Tuning a minibinder against a bacterial Ig-like domain

The starting design is a helical minibinder of 92 residues that sits across strands and loops of its target, a bacterial Ig-like domain-containing protein. All structures and effects described here come from computation, with no experiment behind them.

Target: MAEILSLDINPTSGKQGDMVTAVVKATPDTKSVYGRIPEYGYMLQFRKEGDVFKLSMQIPYGAPPGVYMVSVYAVDNEGNRGEEKRFNFQVL

Starting design: DGFYEDQGKRMYALLKKDPSPRNAFIVAPMIQWFRQVIAEMDLDDEEDREDYEDAQKGIRLLLSPELVEIMLKEIKKATPAVRRFVLSIINN

Predicted complex (target, then binder):
């Protein structure tokens, strides 16, 4: 079953317009890694780069300051998803 | 449907039902993120070529006349910086 092994977010807080990069290591049976923000129901897809999965994006200019819960999970080739890993990101 | 087109369809459906600022603020940043992903793609790779076409469909949905109208209404009350950002996304 695909699982998240590690999740690194840099930085963990920032202002609108700042770049944020998330790097995920997952089990070898992982096909895809997704992120979501449950409050909004939107999803983000990480791109596989070598042996890790990466996502880089700017903090949205319209995002209100505050704390956002972000959830990340891995999916294998059969569509099975692993346990979600959650973290908080602070928009200043 | 692919990942990006699905996100575009979900956003379109959501905003037709509830065009509130809470739901609308993410549209321009989502277009920007899709464009960033496209710029990172290698079109000699078949998987990236499929994702490229999928992301273009998602962008077309997010730039539909109905969603553009919603974005233009929201930026009337926005800061000059946010207004410039959103207009740059719509015009490109």
């Amino acid at each position: 079953m695909a699982e998240i092994l590690s999740l690194d977010i840099n930085p963990t807080s920032g202002k609108q317009g700042d770049m944020v990069t998330a790097v995920v290591k997952a089990t070898p049976d992982t096909k895809s890694v997704y992120g979501r923000i449950p409050e909004y129901g939107y999803m983000l897809q990480f791109r596989k780069e070598g042996d890790v999965f990466k996502l880089s994006m700017q903090i949205p200019y319209g995002a209100p300051p505050g704390v956002y819960m972000v959830s990340v999970y891995a999916v294998d080739n059969e569509g099975n998803r692993g346990e979600e890993k959650r973290f908080n990101f602070q928009v200043l | 449907d692919g990942f990006y087109e699905d996100q575009g369809k979900r956003m379109y459906a959501l905003l037709k039902k509830d065009p509130s600022p809470r739901n609308a603020f993410i549209v321009a940043p989502m277009i920007q993120w899709f464009r960033q992903v496209i710029a990172e793609m290698d079109l000699d790779d078949e998987e990236d070529r499929e994702d490229y076409e999928d992301a273009q469909k998602g962008i077309r949905l997010l730039l539909s006349p109905e969603l553009v109208e919603i974005m233009l209404k929201e930026i009337k009350k926005a800061t000059p910086a946010v207004r410039r950002f959103v207009l740059s996304i719509i015009n490109n």

The binder's first helix lays F3 against target Y34, M43, L44 and Q45, while its Q7 and R10 hydrogen bond to the target backbone. Along the second helix, binder F25, I26, P29, M30 and W33 cover a largely hydrophobic surface that includes target Y40, Y42, L44 and P60. Further out, binder D48 pairs with target R47, and binder V82 and F85 rest on target Y61. Each variant is built on and compared with the working design, the best so far.

What happens with M11L and Q32R together?

Prediction: Binding is much weaker, and no reliable pose emerges. Binder M11 had rested on target Y42, and binder Q32 had hydrogen bonded to target Q58. The branched leucine or the long, charged arginine could be at fault.

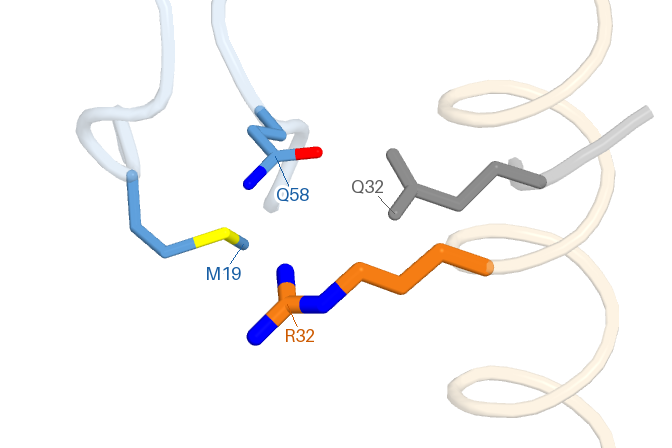
Q32R near target M19 and Q58, with the old side chain in gray, the new one in orange and target residues in blue. Only one of the repeated predictions is pictured each time, with dashes for its possible hydrogen bonds; the text goes by what most predictions agree on, which may be fewer bonds.

How does the binder take F3Y, Q7K and Q36N?

Prediction: Predicted binding falls sharply, again without a dependable pose. These replacements alter the ring lying by target Y34 and the glutamines that bond to the backbone of target M43 and S56. Their effects cannot be separated.

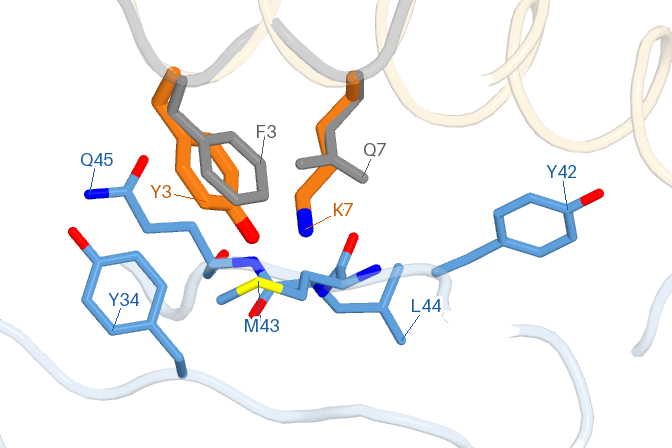
F3Y and Q7K, overlaid on the earlier pose, with target Y34, Y42, M43, L44 and Q45.

What does V37W do in the second helix?

Prediction: This variant binds much more weakly in the model. Valine only grazes target R47, whereas tryptophan lies against target F46 and R47. Binder Q36, however, loses its bond to the backbone of target S56, so the bulky ring may disturb the neighbouring fit.

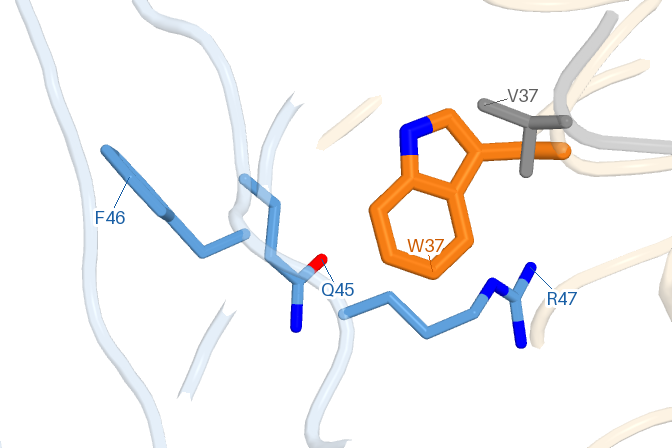
V37W beside target Q45, F46 and R47.

And F3M in the first helix?

Prediction: Computed binding is weaker. Methionine keeps contact with target Y34 and M43 but gives up L44 and Q45, and binder M11 and R22 also lose contacts. A flat, rigid ring probably seats this helix better than a flexible chain.

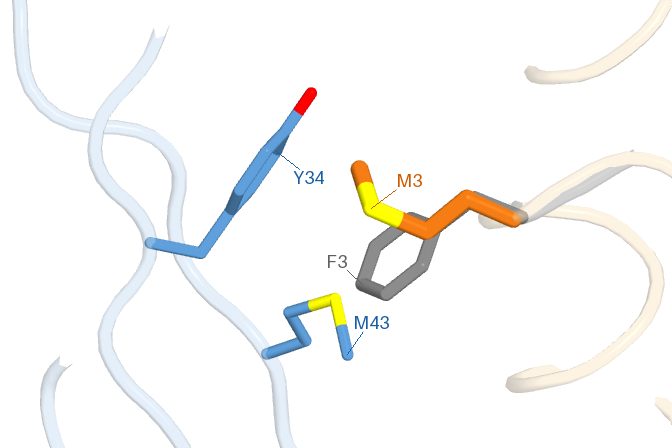
F3M with target Y34 and M43, the old binder overlaid on the new pose.

What comes of P29A?

Prediction: Binding is predicted to be stronger. Alanine touches target P60 just as proline did, while binder Q32 and Q36 now bond to the backbone of target Q58, Q32 giving up its earlier bond to that residue. Proline lacks the backbone NH that a helix uses, so removing it may let the second helix settle. P29A joins the working design.

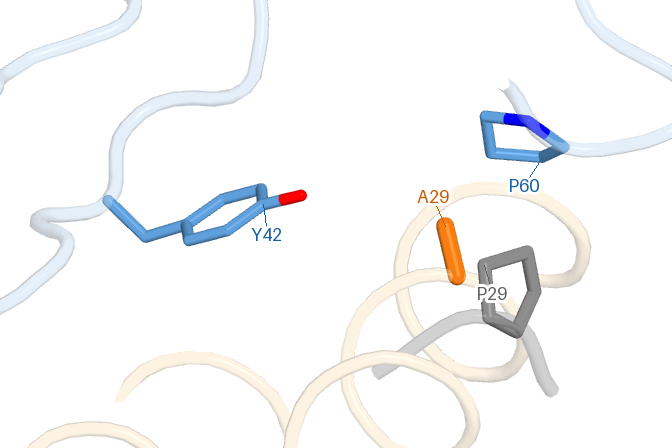
P29A near target Y42 and P60.

How do Q7R, F25Y and Q32V fare as a set?

Prediction: Modelled binding is far weaker, with no trustworthy pose. Binder Q7 had touched target M43, and binder F25 had nestled among target Y40, P60, G62 and A63. Valine cannot reproduce the bond from binder Q32 to target Q58, though any of these replacements might be responsible.

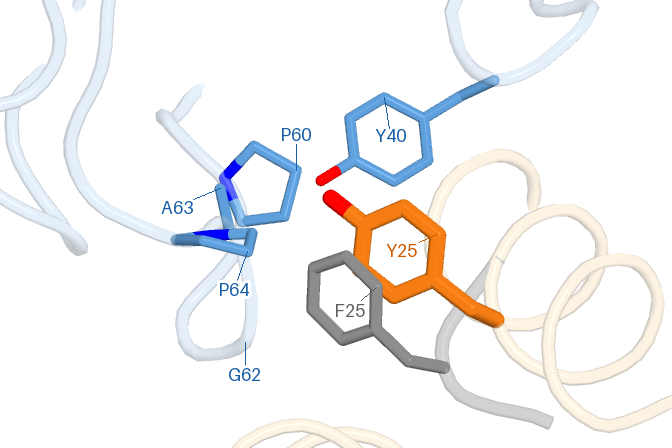
F25Y among target Y40, P60, G62, A63 and P64.

What about V82S, in the fifth helix?

Prediction: Weaker binding is expected. Valine now sits against target G62, which serine hardly reaches. Glycine leaves the loop backbone exposed, and a nonpolar side chain seems to cover it better.

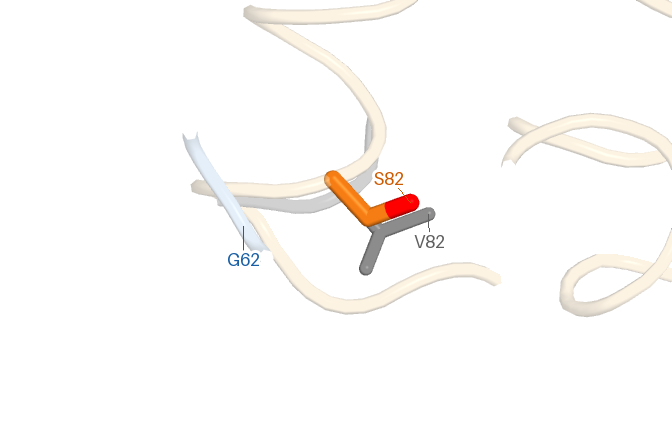
V82S next to target G62.

What does Q7L do alone?

Prediction: Predicted binding drops a long way. Glutamine lies against target M43, while leucine barely meets it. Leucine also lacks the amide that bonded to the target backbone in the starting design, which may account for part of the loss.

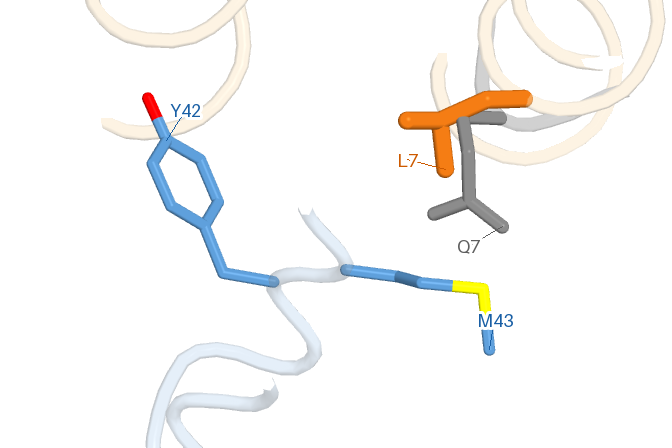
Q7L near target Y42 and M43.

How does I26M play out?

Prediction: The model gives weaker binding. Methionine still contacts target Y40 and Y42, and its backbone gains a hydrogen bond to Y42, but binder F25 loses touch with target Y40. The stiffer isoleucine may hold this cluster together better.

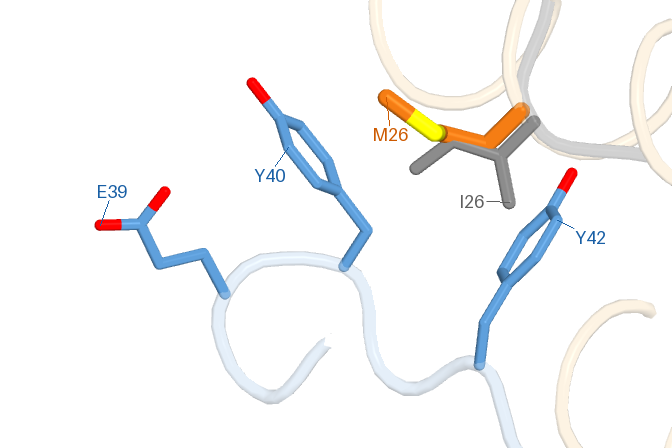
I26M with target E39, Y40 and Y42.

What if Q7L is combined with Q36F?

Prediction: Computed binding is much weaker, and the pose is uncertain. Binder Q36 had touched target M57 and bonded to the backbone of target S56 and Q58, bonds that a phenyl ring cannot make. Since Q7L is costly alone, the share due to Q36F is unknown.

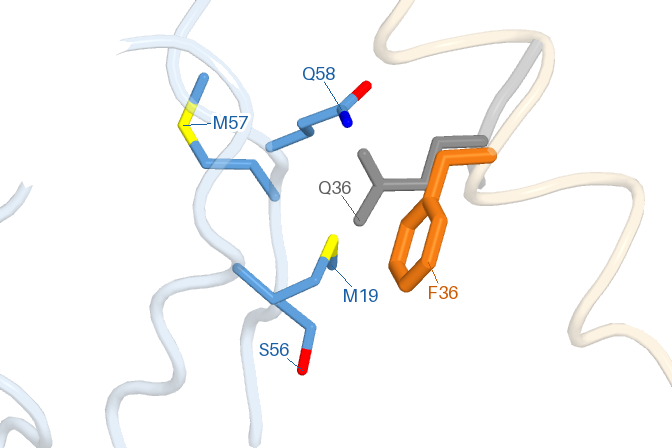
Q36F near target M19, S56, M57 and Q58.

What follows from D1S with M11K?

Prediction: The pair makes predicted binding stronger. Binder position 1 has no lasting target contact either way. Lysine keeps methionine's contact with target Y42 and adds a bond to the backbone of target G41, while binder R22 gains a salt bridge to target E39. Lysine's greasy stem and polar tip offer a plausible explanation, although M11K is not tested alone. Both replacements are carried forward.

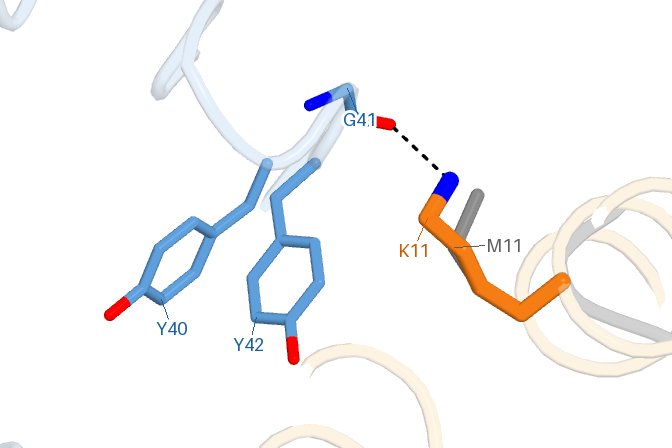
M11K beside target Y40, G41 and Y42.

What is the effect of M41E in a binder loop?

Prediction: Binding comes out weaker in the model. Methionine only brushes target R47, whereas glutamate forms a salt bridge with it. The contacts do not explain the loss.

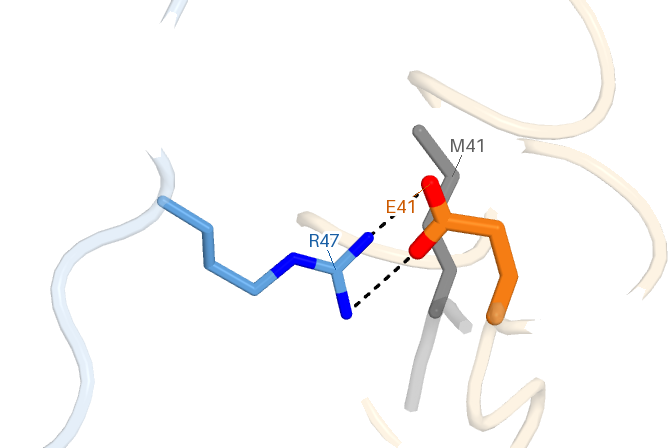
M41E next to target R47.

How about R22I together with D48Q?

Prediction: Predicted binding weakens. Isoleucine loses arginine's salt bridge and backbone bond to target E39, and glutamine loses aspartate's salt bridge to target R47. Either charge pair, or both, could matter.

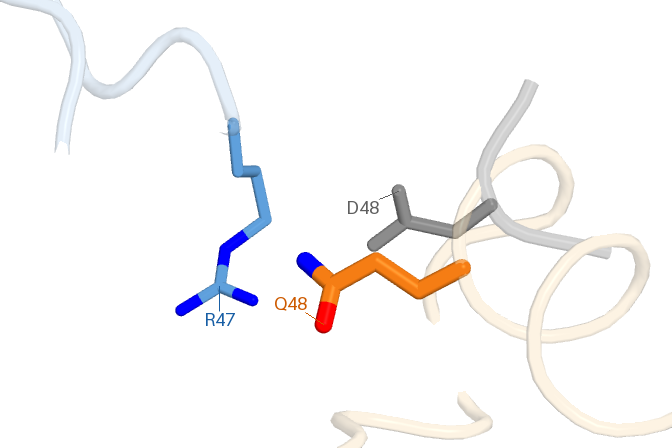
D48Q next to target R47.

And D48K by itself?

Prediction: This too is expected to bind more weakly. The salt bridge to target R47 gives way to a positive charge close to the arginine. Lost attraction, perhaps with added repulsion, is the likely cause.

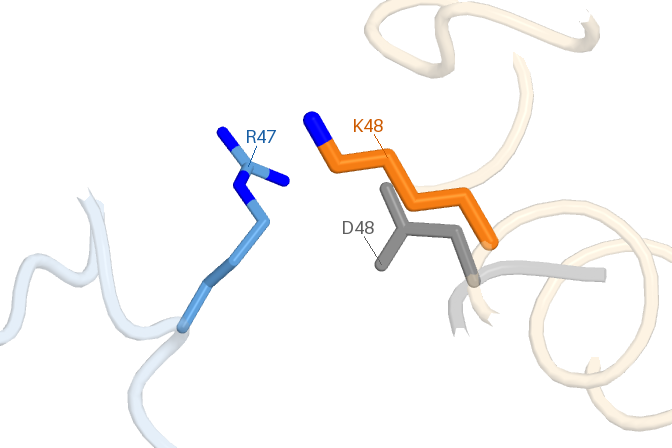
D48K next to target R47.

Where do F25G and M41R lead?

Prediction: They lead to weaker computed binding. Glycine gives up the ring's contacts with target Y40, P60, G62 and A63, and binder I26 slips off target Y42. The new arginine touches target R47 but brings like charges together. Both changes look unfavorable, and neither is isolated.

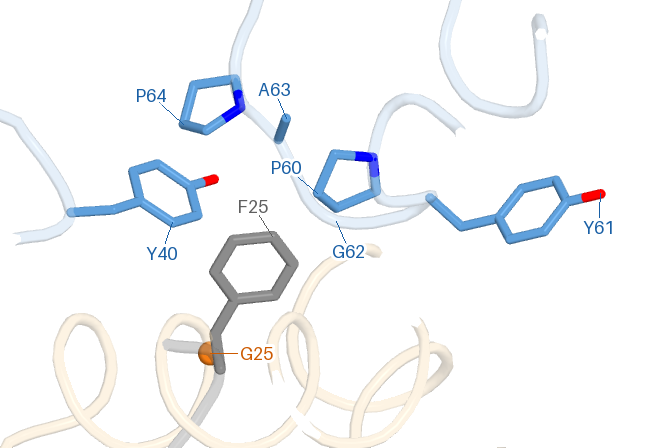
F25G with target Y40, P60, Y61, G62, A63 and P64.

What do K16E, A29G and W33I do together?

Prediction: Modelled binding is stronger. Binder position 16 stays away from the target, and glycine at 29 leaves target P60 and just skims Y42. Isoleucine at 33 keeps target L44 and M57, trading L55 for Y42. Smaller side chains may let the helix fit more snugly, but no single replacement can be credited. The gain comes even though binder Q7 loses its contacts with target M43, binder Q36 loses its bond to target S56, and binder E40 approaches the like-charged target E49. All three replacements enter the working design.

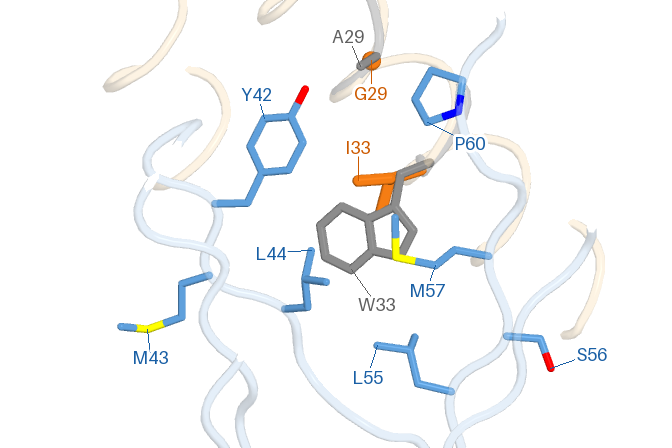
W33I and A29G with target Y42, M43, L44, L55, S56, M57 and P60.

What does D42E change in the binder's loop?

Prediction: Predicted binding is about the same. Both acids barely reach target R47, so the extra length seems to matter little. The working design keeps aspartate.

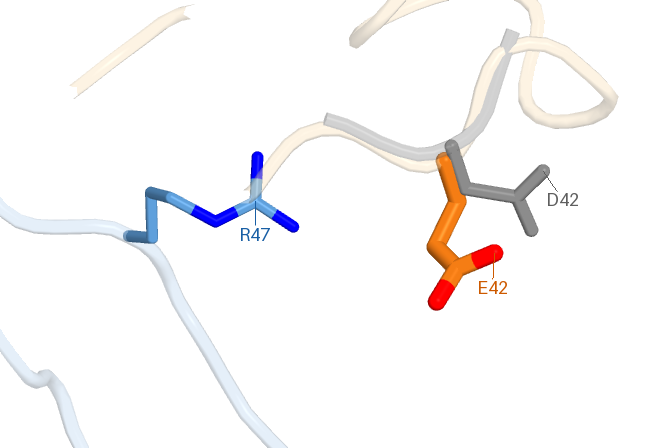
D42E near target R47.

How do F3Y, Q7F and M41Q fare?

Prediction: Much weaker binding is predicted. Tyrosine at 3 touches target Y34 and M43 but loses L44 and Q45, phenylalanine at 7 leans on target M43, and glutamine at 41 drifts from target R47. Binder Q36 also switches its backbone partner from target Q58 to S56. The altered rings may displace the first helix, though the blame cannot be divided.

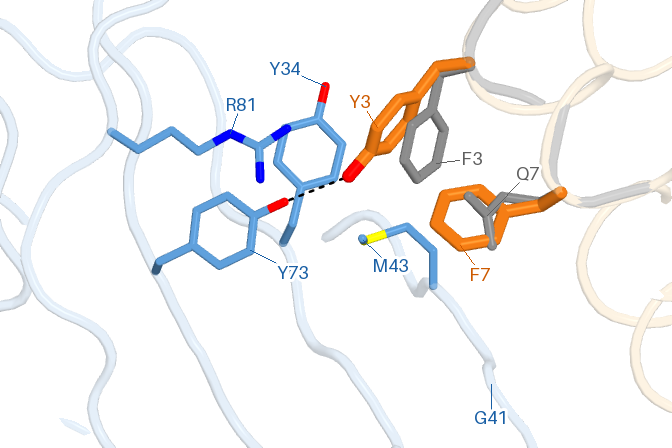
F3Y and Q7F with target Y34, G41, M43, Y73 and R81, the old binder overlaid on the new pose.

The best design overall carries D1S, M11K, K16E, P29G (by way of alanine) and W33I. Its predicted binding is much stronger than the starting design's, and its interface is modelled with confidence.

Final design: SGFYEDQGKRKYALLEKDPSPRNAFIVAGMIQIFRQVIAEMDLDDEEDREDYEDAQKGIRLLLSPELVEIMLKEIKKATPAVRRFVLSIINN

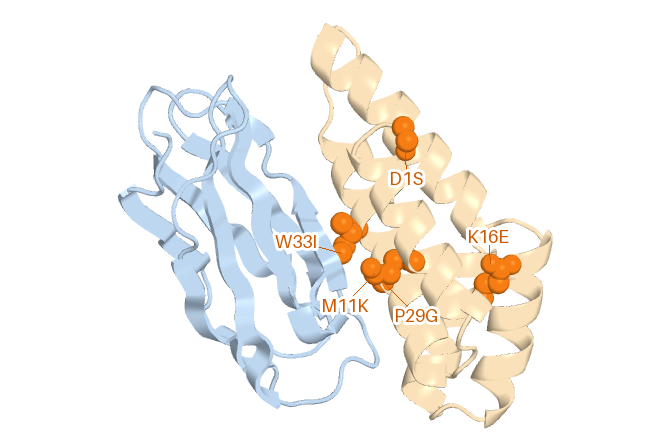
The final complex, with the target in pale blue, the binder in pale orange and side chains that differ from the start as orange spheres.

For this target, the predictions favor a hydrophobic centre with well-placed polar groups around it. Binder F3 covers target Y34 and M43 through Q45, while binder F25, I26, M30 and I33 span the surface around target Y40, Y42, L44, M57 and P60. Phenylalanine at 3 and isoleucine at 26 both do better than methionine. A small residue in place of proline suits binder position 29, and nonpolar V82 and F85 cover the target loop from P60 to G62.

On the polar side, the best design uses K11 to reach the backbone of target G41, and Q32 and Q36 to reach that of target Q58. Its R22 pairs with target E39, and its D48 with target R47. Glutamine at binder position 7 is worth keeping, since every variant replacing it scores as a much weaker predicted binder, even though its contact has faded in the final design.

The predictions argue against a bulky ring at binder position 37, serine at 82 and a positive charge at 48. They also advise caution about adding contacts for their own sake, since neither tryptophan at 37 nor a new salt bridge from 41 improves computed binding.